Student: The site on this cAMP-binding protein from Fusibacter features a phenylalanine in a loop rich in acidic residues. How does a 64-residue minibinder approach it?

The target sequence: MNDALRKIGSVVQFKQDDIIFFEGEPGDAIYILLSGSVIACRTSDIDGRMIVLATLNTGAVFGEMAVIHEHKRSATIIAQAPILALRIDKANFGQFIMLEPKYAINMLKTLAGRIECTRSRCGEKGC

The starting binder: SFRYRLFSPDPDMSPENLREAERLNREFREIVAIRREGGDPEEYERRQDALFPQVAALRKRLAQ

Structure prediction before any mutation:
Amino acid sequence: MNDALRKIGSVVQFKQDDIIFFEGEPGDAIYILLSGSVIACRTSDIDGRMIVLATLNTGAVFGEMAVIHEHKRSATIIAQAPILALRIDKANFGQFIMLEPKYAINMLKTLAGRIECTRSRCGEKGC
Amino acid sequence: SFRYRLFSPDPDMSPENLREAERLNREFREIVAIRREGGDPEEYERRQDALFPQVAALRKRLAQ
Repeated sequence: MNDALRKIGSVVQFKQDDIIFFEGEPGDAIYILLSGSVIACRTSDIDGRMIVLATLNTGAVFGEMAVIHEHKRSATIIAQAPILALRIDKANFGQFIMLEPKYAINMLKTLAGRIECTRSRCGEKGC
Repeated sequence: SFRYRLFSPDPDMSPENLREAERLNREFREIVAIRREGGDPEEYERRQDALFPQVAALRKRLAQ
């Protein structure tokens, strides 16, 4: 882990089945998974059960979309095992990007890929 | 039964933070129960809106 990152964030622990954040919460921080794994999920509208959307492993950044869009959390993140994560308050998001520009580039690549996929479908119809 | 929690008990928490964590876990479970029973979305969303800033504040304190 970058030593400068430790100055703008705090290492936090979660036990198996702990909720790191729940869908609908205000986005107040981003997380970098340092060890263990988490699941991203949402609550079913039908029966209230959790629907797993993805598993995230060490090195993953999560929680960034609610901070970037200033929206509520769109998914619930649950620890699948004991984990360590670096929690970076949203006030430090700009510093995080300055210290780790590769994460910003990766997020831009992901968004650009989603836009290209949308334009390809839309372009077939002359959007 | 719903097995997930917002905060695990931790011997390193101050007694004040532990009591707050337990209170927030209880309120969260009540909200989840209302939602699972097909309760009024206006009611559980209102309670979530009141709950979640308190959850965020405790997460921030625990991260320091």

Tutor: That phenylalanine, target F22, meets both binder helices, while the binder's N-terminal loop runs along target K15 to I19. All structures and binding outcomes here are computed, not measured.

Student: True or false: in the opening round, F28Y with Q48W is predicted to favor binding.

Tutor: False; it is predicted to disfavor binding. Binder F28, in helix 1, lies against target I19 and F22, and Q48, in helix 2, grazes F22. The variant has no reliable placement. A hydroxyl or a bulky indole might crowd this nonpolar patch, but neither substitution is isolated.

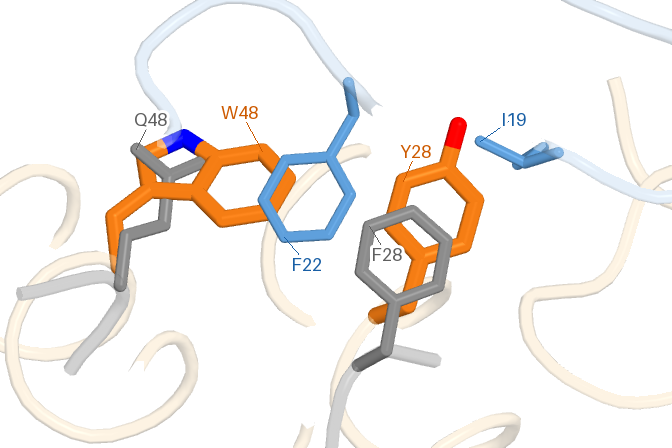
F28Y and Q48W near target I19 and F22, with old side chains gray, new ones orange and target residues blue. Dashes in these pictures mark polar contacts in a single prediction; a bond that most other predictions lack is treated as absent in the text.

Student: Compare S8F plus K60E with the running best, still the starting design. Which is predicted to bind more tightly?

Tutor: The running best, by far. Binder loop residue S8 touches target K15 and hydrogen-bonds to D18, a bond phenylalanine's ring cannot make. K60, in helix 2, has no stable contact at this stage. The variant's position is uncertain, and either substitution could be responsible.

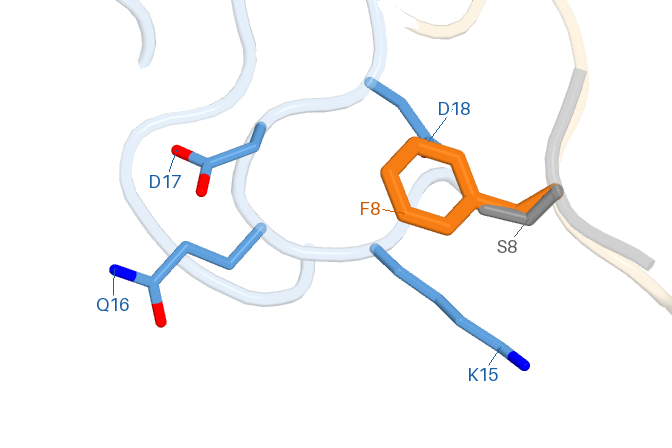
S8F overlaid on the earlier pose, near target K15 to D18.

Student: Is predicted binding increased, decreased or unchanged by R5F?

Tutor: Greatly decreased, with no dependable pose. Binder R5 forms a salt bridge with target D18 and hydrogen-bonds to the Q16 backbone, while its own backbone pairs with D17 and I19. An uncharged ring probably suits this acidic loop poorly.

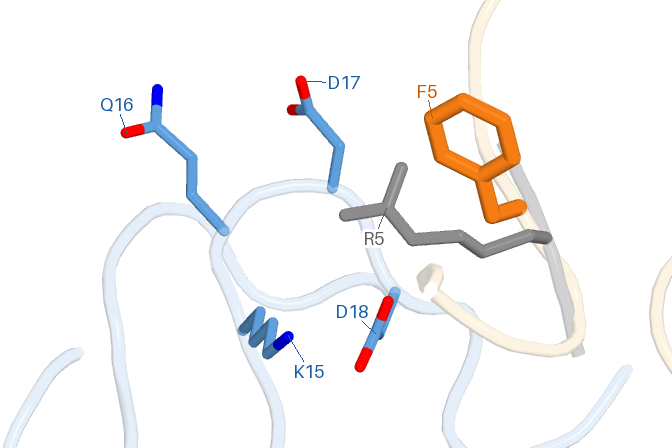
R5F near target K15 to D18.

Student: Suppose someone swaps in R3K. Is that a predicted upgrade?

Tutor: No, more of a wash. Lysine at this binder loop position still touches target D17 but lacks arginine's salt bridge to it. That bridge seems dispensable, at least while the positive charge stays. R3 is kept.

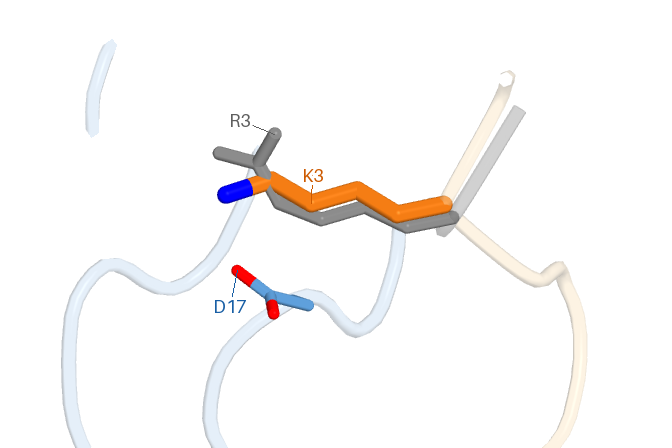
R3K beside target D17.

Student: True or false: V32Y with D49E should favor binding.

Tutor: True, as modelled, and both carry forward. Binder V32, in helix 1, makes no lasting contact, whereas tyrosine reaches target M50 and hydrogen-bonds to the G48 backbone. Binder R36 also gains a bond to the target D47 backbone. In helix 2, D49E reduces a salt bridge with target K72 to a glancing contact. Tyrosine's reach is the likelier benefit, though it is not tested alone.

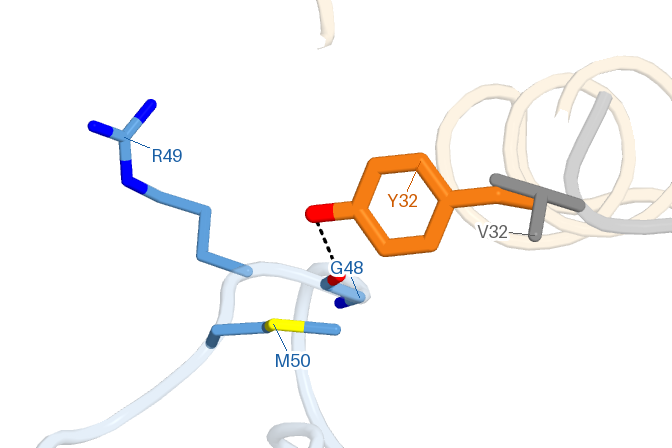
V32Y near target G48, R49 and M50.

Student: Which is expected to bind more tightly, the running best or a variant adding Q48R and A50E?

Tutor: The variant, which becomes the running best. In helix 2, binder R48 keeps glutamine's contact with target F22 and adds a hydrogen bond to the E23 backbone, while position 50 stays off the target. Binder R35 gains a bond to the target S44 backbone. A long, positive side chain plausibly suits the acidic loop, but the pair shares the credit.

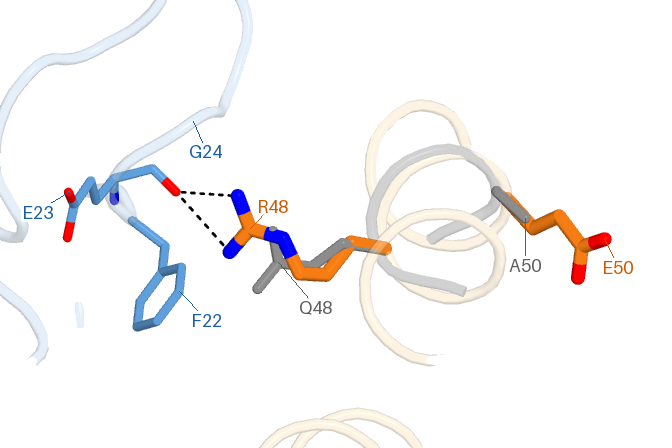
Q48R and A50E with target F22, E23 and G24.

Student: How would you classify the computed effect of V55Y on binding?

Tutor: Sharply decreased. Binder V55, in helix 2, only brushes target E25, and with tyrosine the complex is poorly defined. There may be no room for a ring.

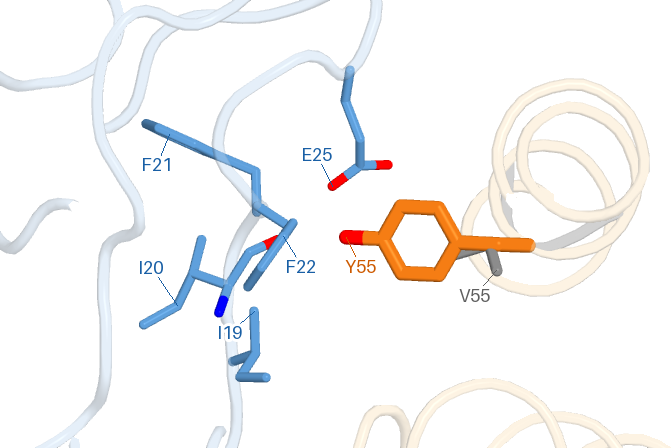
V55Y overlaid on the earlier pose, near target I19 to F22 and E25.

Student: Would R59H be an upgrade in this round's prediction?

Tutor: No, a large downgrade. Binder R59, in helix 2, bonds to the target I20 backbone and forms a salt bridge with E25. Histidine keeps the backbone bond and touches F14, but loses the bridge, and contacts of binder R5 and R36 slip too. Being shorter and mostly neutral, it probably cannot serve E25.

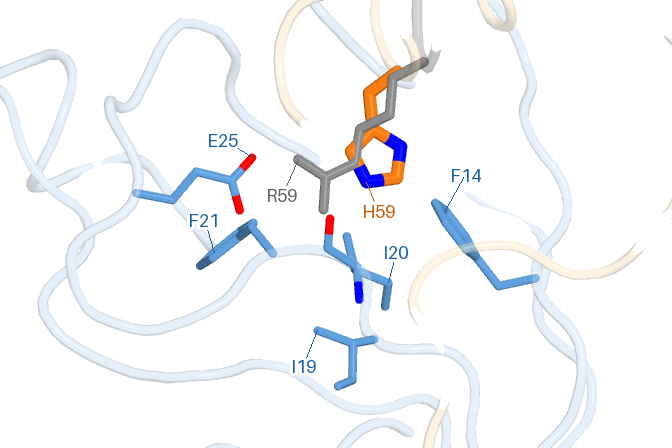
R59H near target F14, I19, I20, F21 and E25.

Student: True or false: the model favors F7L.

Tutor: False; it strongly disfavors it and finds no trustworthy pose. Binder F7 hardly meets target D18, so the contacts don't explain this. Its ring may support the binder's own loop.

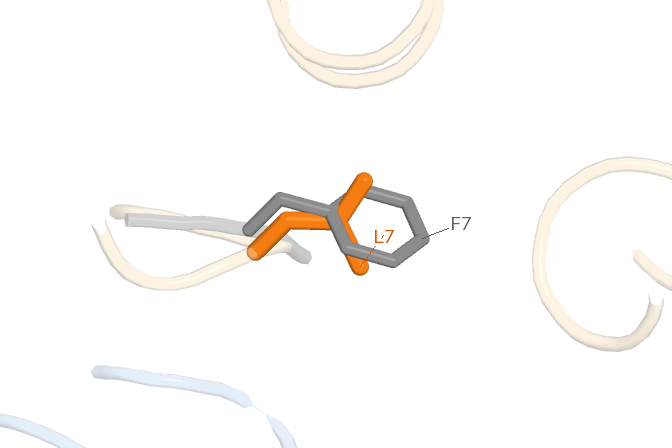
F7L overlaid on the earlier pose, with no target residue close enough to draw.

Student: Set R5V plus R36E against the running best. Which has the tighter predicted binding?

Tutor: The running best, by a wide margin; the variant has no settled position. Valine cannot make binder R5's salt bridge to target D18. Binder R36, in helix 1, bonds to the target D47 backbone and rests against G48 and R49. Glutamate might relieve repulsion from R49, but cannot donate that bond. Either loss could matter.

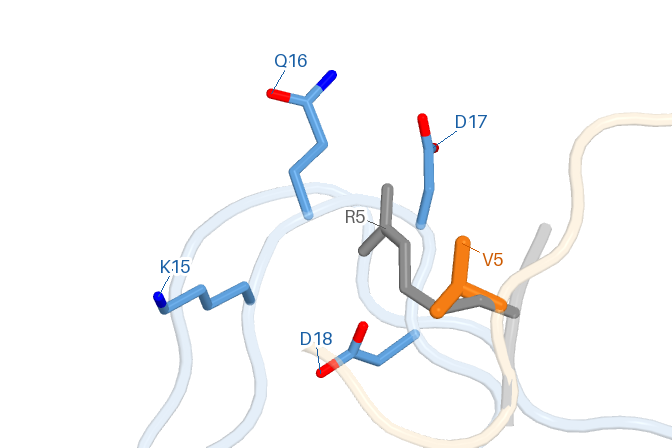
R5V overlaid on the earlier pose, near target K15 to D18.

Student: Does S8E increase, decrease or preserve expected binding?

Tutor: It decreases it greatly, leaving the pose in doubt. Glutamate could in principle pair with target K15, but it replaces the hydroxyl bonded to D18 with a like charge. Together with the earlier phenylalanine, this suggests a need for a small hydrogen-bond donor.

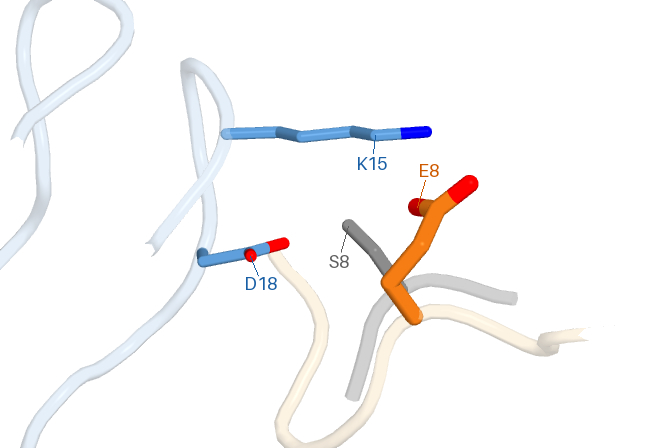
S8E with target K15 and D18.

Student: Suppose Y4K and R48Y go in together. A predicted upgrade?

Tutor: No, a steep downgrade. Binder loop residue Y4 rests on target D17, I19 and I78. Lysine keeps those contacts and even adds a salt bridge to D17. Binder Y48 still touches target F22 but loses the E23 backbone bond. Binder R35 and R36 lose their backbone bonds too, although R35 gains a bridge to E23. New salt bridges apparently don't guarantee a better design.

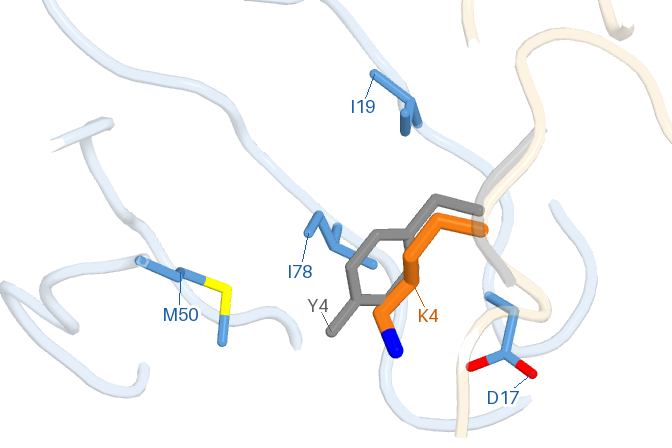
Y4K near target D17, I19, M50 and I78.

Student: True or false: Y4R with Y32W is expected to help binding.

Tutor: False; it is expected to hurt badly. Binder R4 keeps target I19 and I78 but lets go of D17, as do binder R3 and R5. W32 loses the bond to the target G48 backbone and merely skims T43 and M50. Both tyrosines may fit better than their replacements, but the effects are not separated.

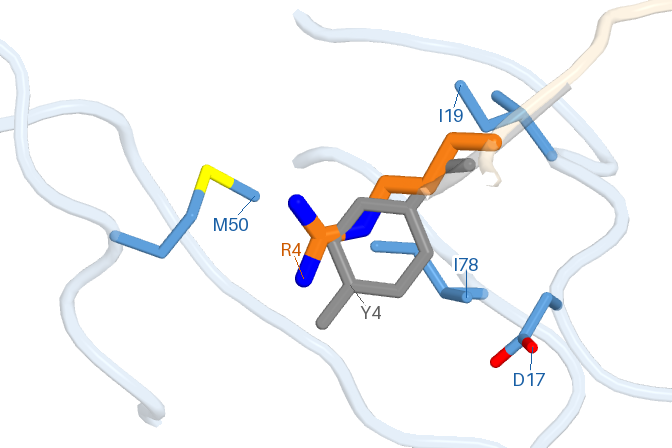
Y4R near target D17, I19, M50 and I78.

Student: Which does the model rate the tighter binder, R48M plus R59L or the running best?

Tutor: The running best, overwhelmingly, and the variant cannot be placed with assurance. These nonpolar side chains cannot reproduce binder R48's bond to target E23 or R59's links to I20 and E25. That presumably costs helix 2 its polar anchoring.

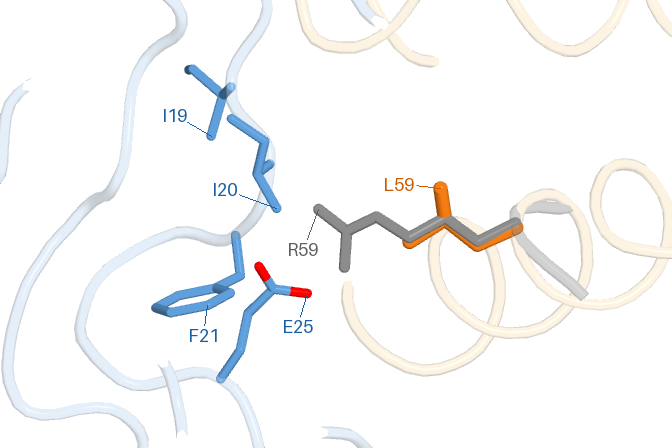
R59L overlaid on the earlier pose, near target I19, I20, F21 and E25.

Student: Classify predicted binding for S8F with R36E.

Tutor: Heavily decreased, with no clear pose. The substitutions remove the binder's hydrogen-bond donors to target D18 and the D47 backbone. Each has appeared before, but always with a partner, so their shares remain unknown.

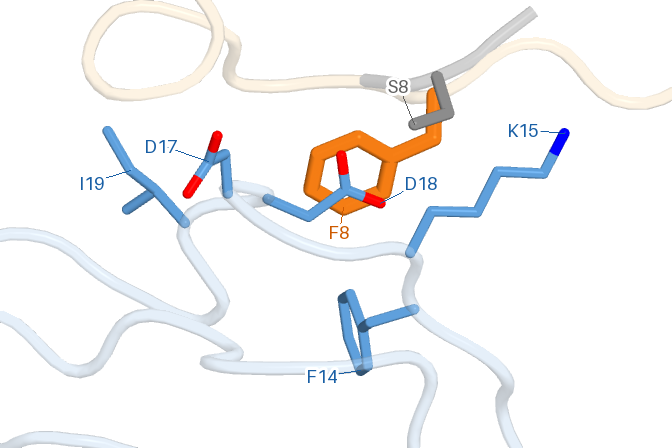
S8F overlaid on the earlier pose, near target F14, K15 and D17 to I19.

Student: Would swapping in R36E and R59L upgrade modelled binding?

Tutor: No, it is a major downgrade, and the arrangement is unresolved. Each binder helix loses an arginine, one facing target D47 and the other E25. The lone R59H result suggests that losing R59 could be enough.

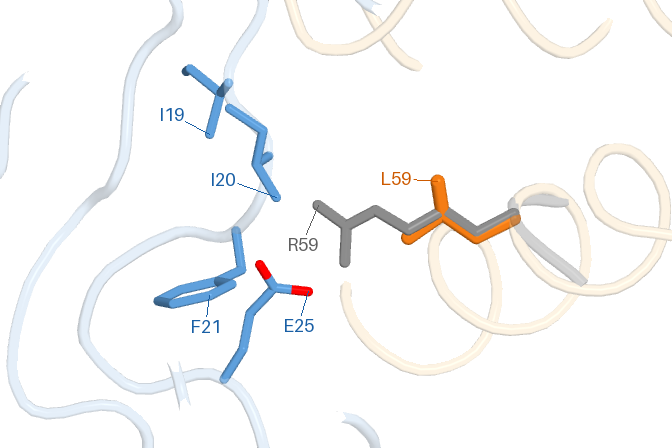
R59L from this pair overlaid on the earlier pose, near target I19, I20, F21 and E25.

Student: True or false: P9N is predicted to favor binding.

Tutor: True, strongly, and it becomes the running best. Proline and asparagine alike only graze target K15, so direct contact doesn't explain it. Elsewhere, binder F2 shifts from target M50 to I19, Y32 gains F22 as R48 leaves it, and A56 meets P26. Removing proline's backbone constraint may let the binder settle differently.

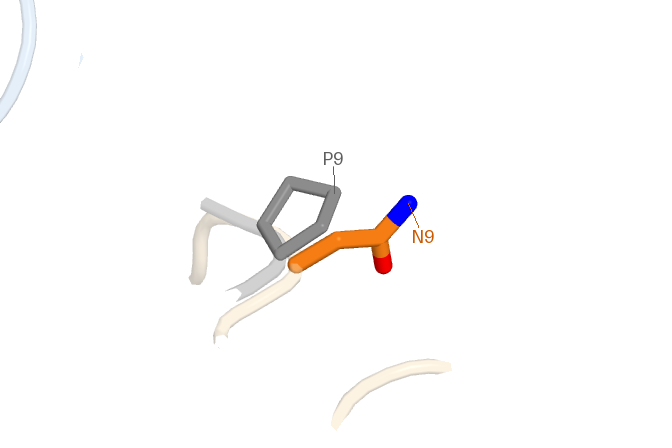
P9N, with no target residue close enough to draw.

Student: Compare F52Y plus R59E with that design. Which should bind more tightly?

Tutor: The running best is predicted far ahead, and the variant lacks a credible pose. Binder F52, in helix 2, covers target F22, G24 and E25. R59 now bonds to the I19 and I20 backbones, touches F21 and bridges to E25. Glutamate would likely repel E25, so the tyrosine's own effect cannot be read.

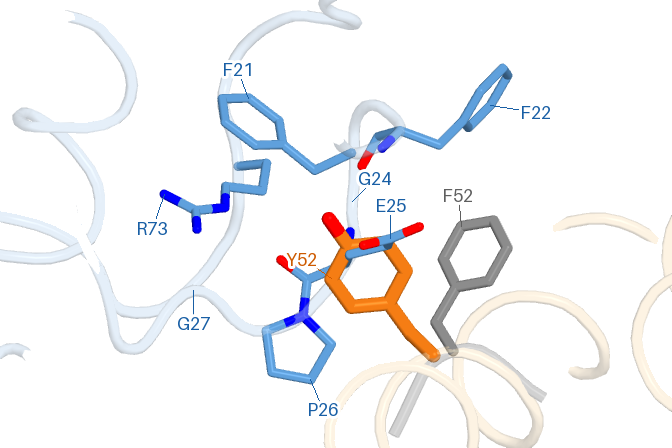
F52Y overlaid on the earlier pose, near target F21, F22, G24 to G27 and R73.

Student: Is computed binding increased, decreased or unchanged with K60M?

Tutor: Greatly decreased. In the running best, binder K60 has come to touch target R87 and form a salt bridge with D89. Methionine holds neither, and the contact shifts seen with P9N reverse. The charge probably helps secure that seating.

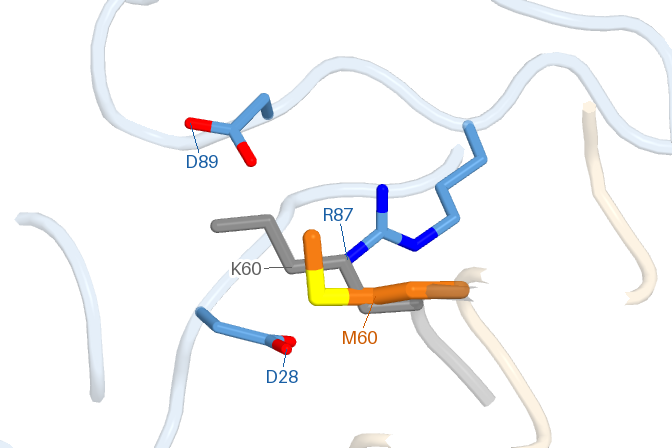
K60M near target D28, R87 and D89.

Student: So which design is best overall?

Tutor: The one carrying P9N, V32Y, Q48R, D49E and A50E. It is predicted to bind far better than the start, with a confidently modelled interface.

Its sequence: SFRYRLFSNDPDMSPENLREAERLNREFREIYAIRREGGDPEEYERRREELFPQVAALRKRLAQ

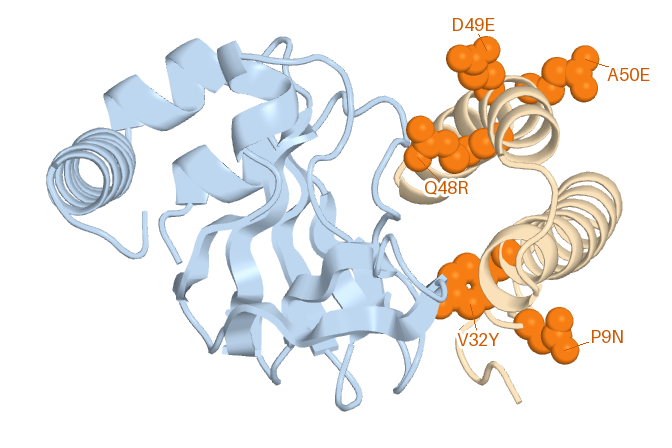
The final complex, with the target pale blue, the binder pale orange and side chains that differ from the start as orange spheres.

Student: What does this target want from a binder?

Tutor: The predictions favor positive side chains facing its acidic residues: binder R5 at target D18, R59 at E25 and K60 at D89. They also favor a small donor at binder position 8, phenylalanine at 7 and asparagine over proline at 9, while position 3 accepts lysine or arginine.

The best model places binder Y4, F28, Y32 and F52 around target I19, F22, M50 and I78, with arginines at 35, 36 and 48, although the evidence for these comes from paired substitutions or contacts alone. The predictions argue against removing the charges at binder positions 5, 59 and 60, putting an acid or a ring at 8, or adding a bulky ring at 55.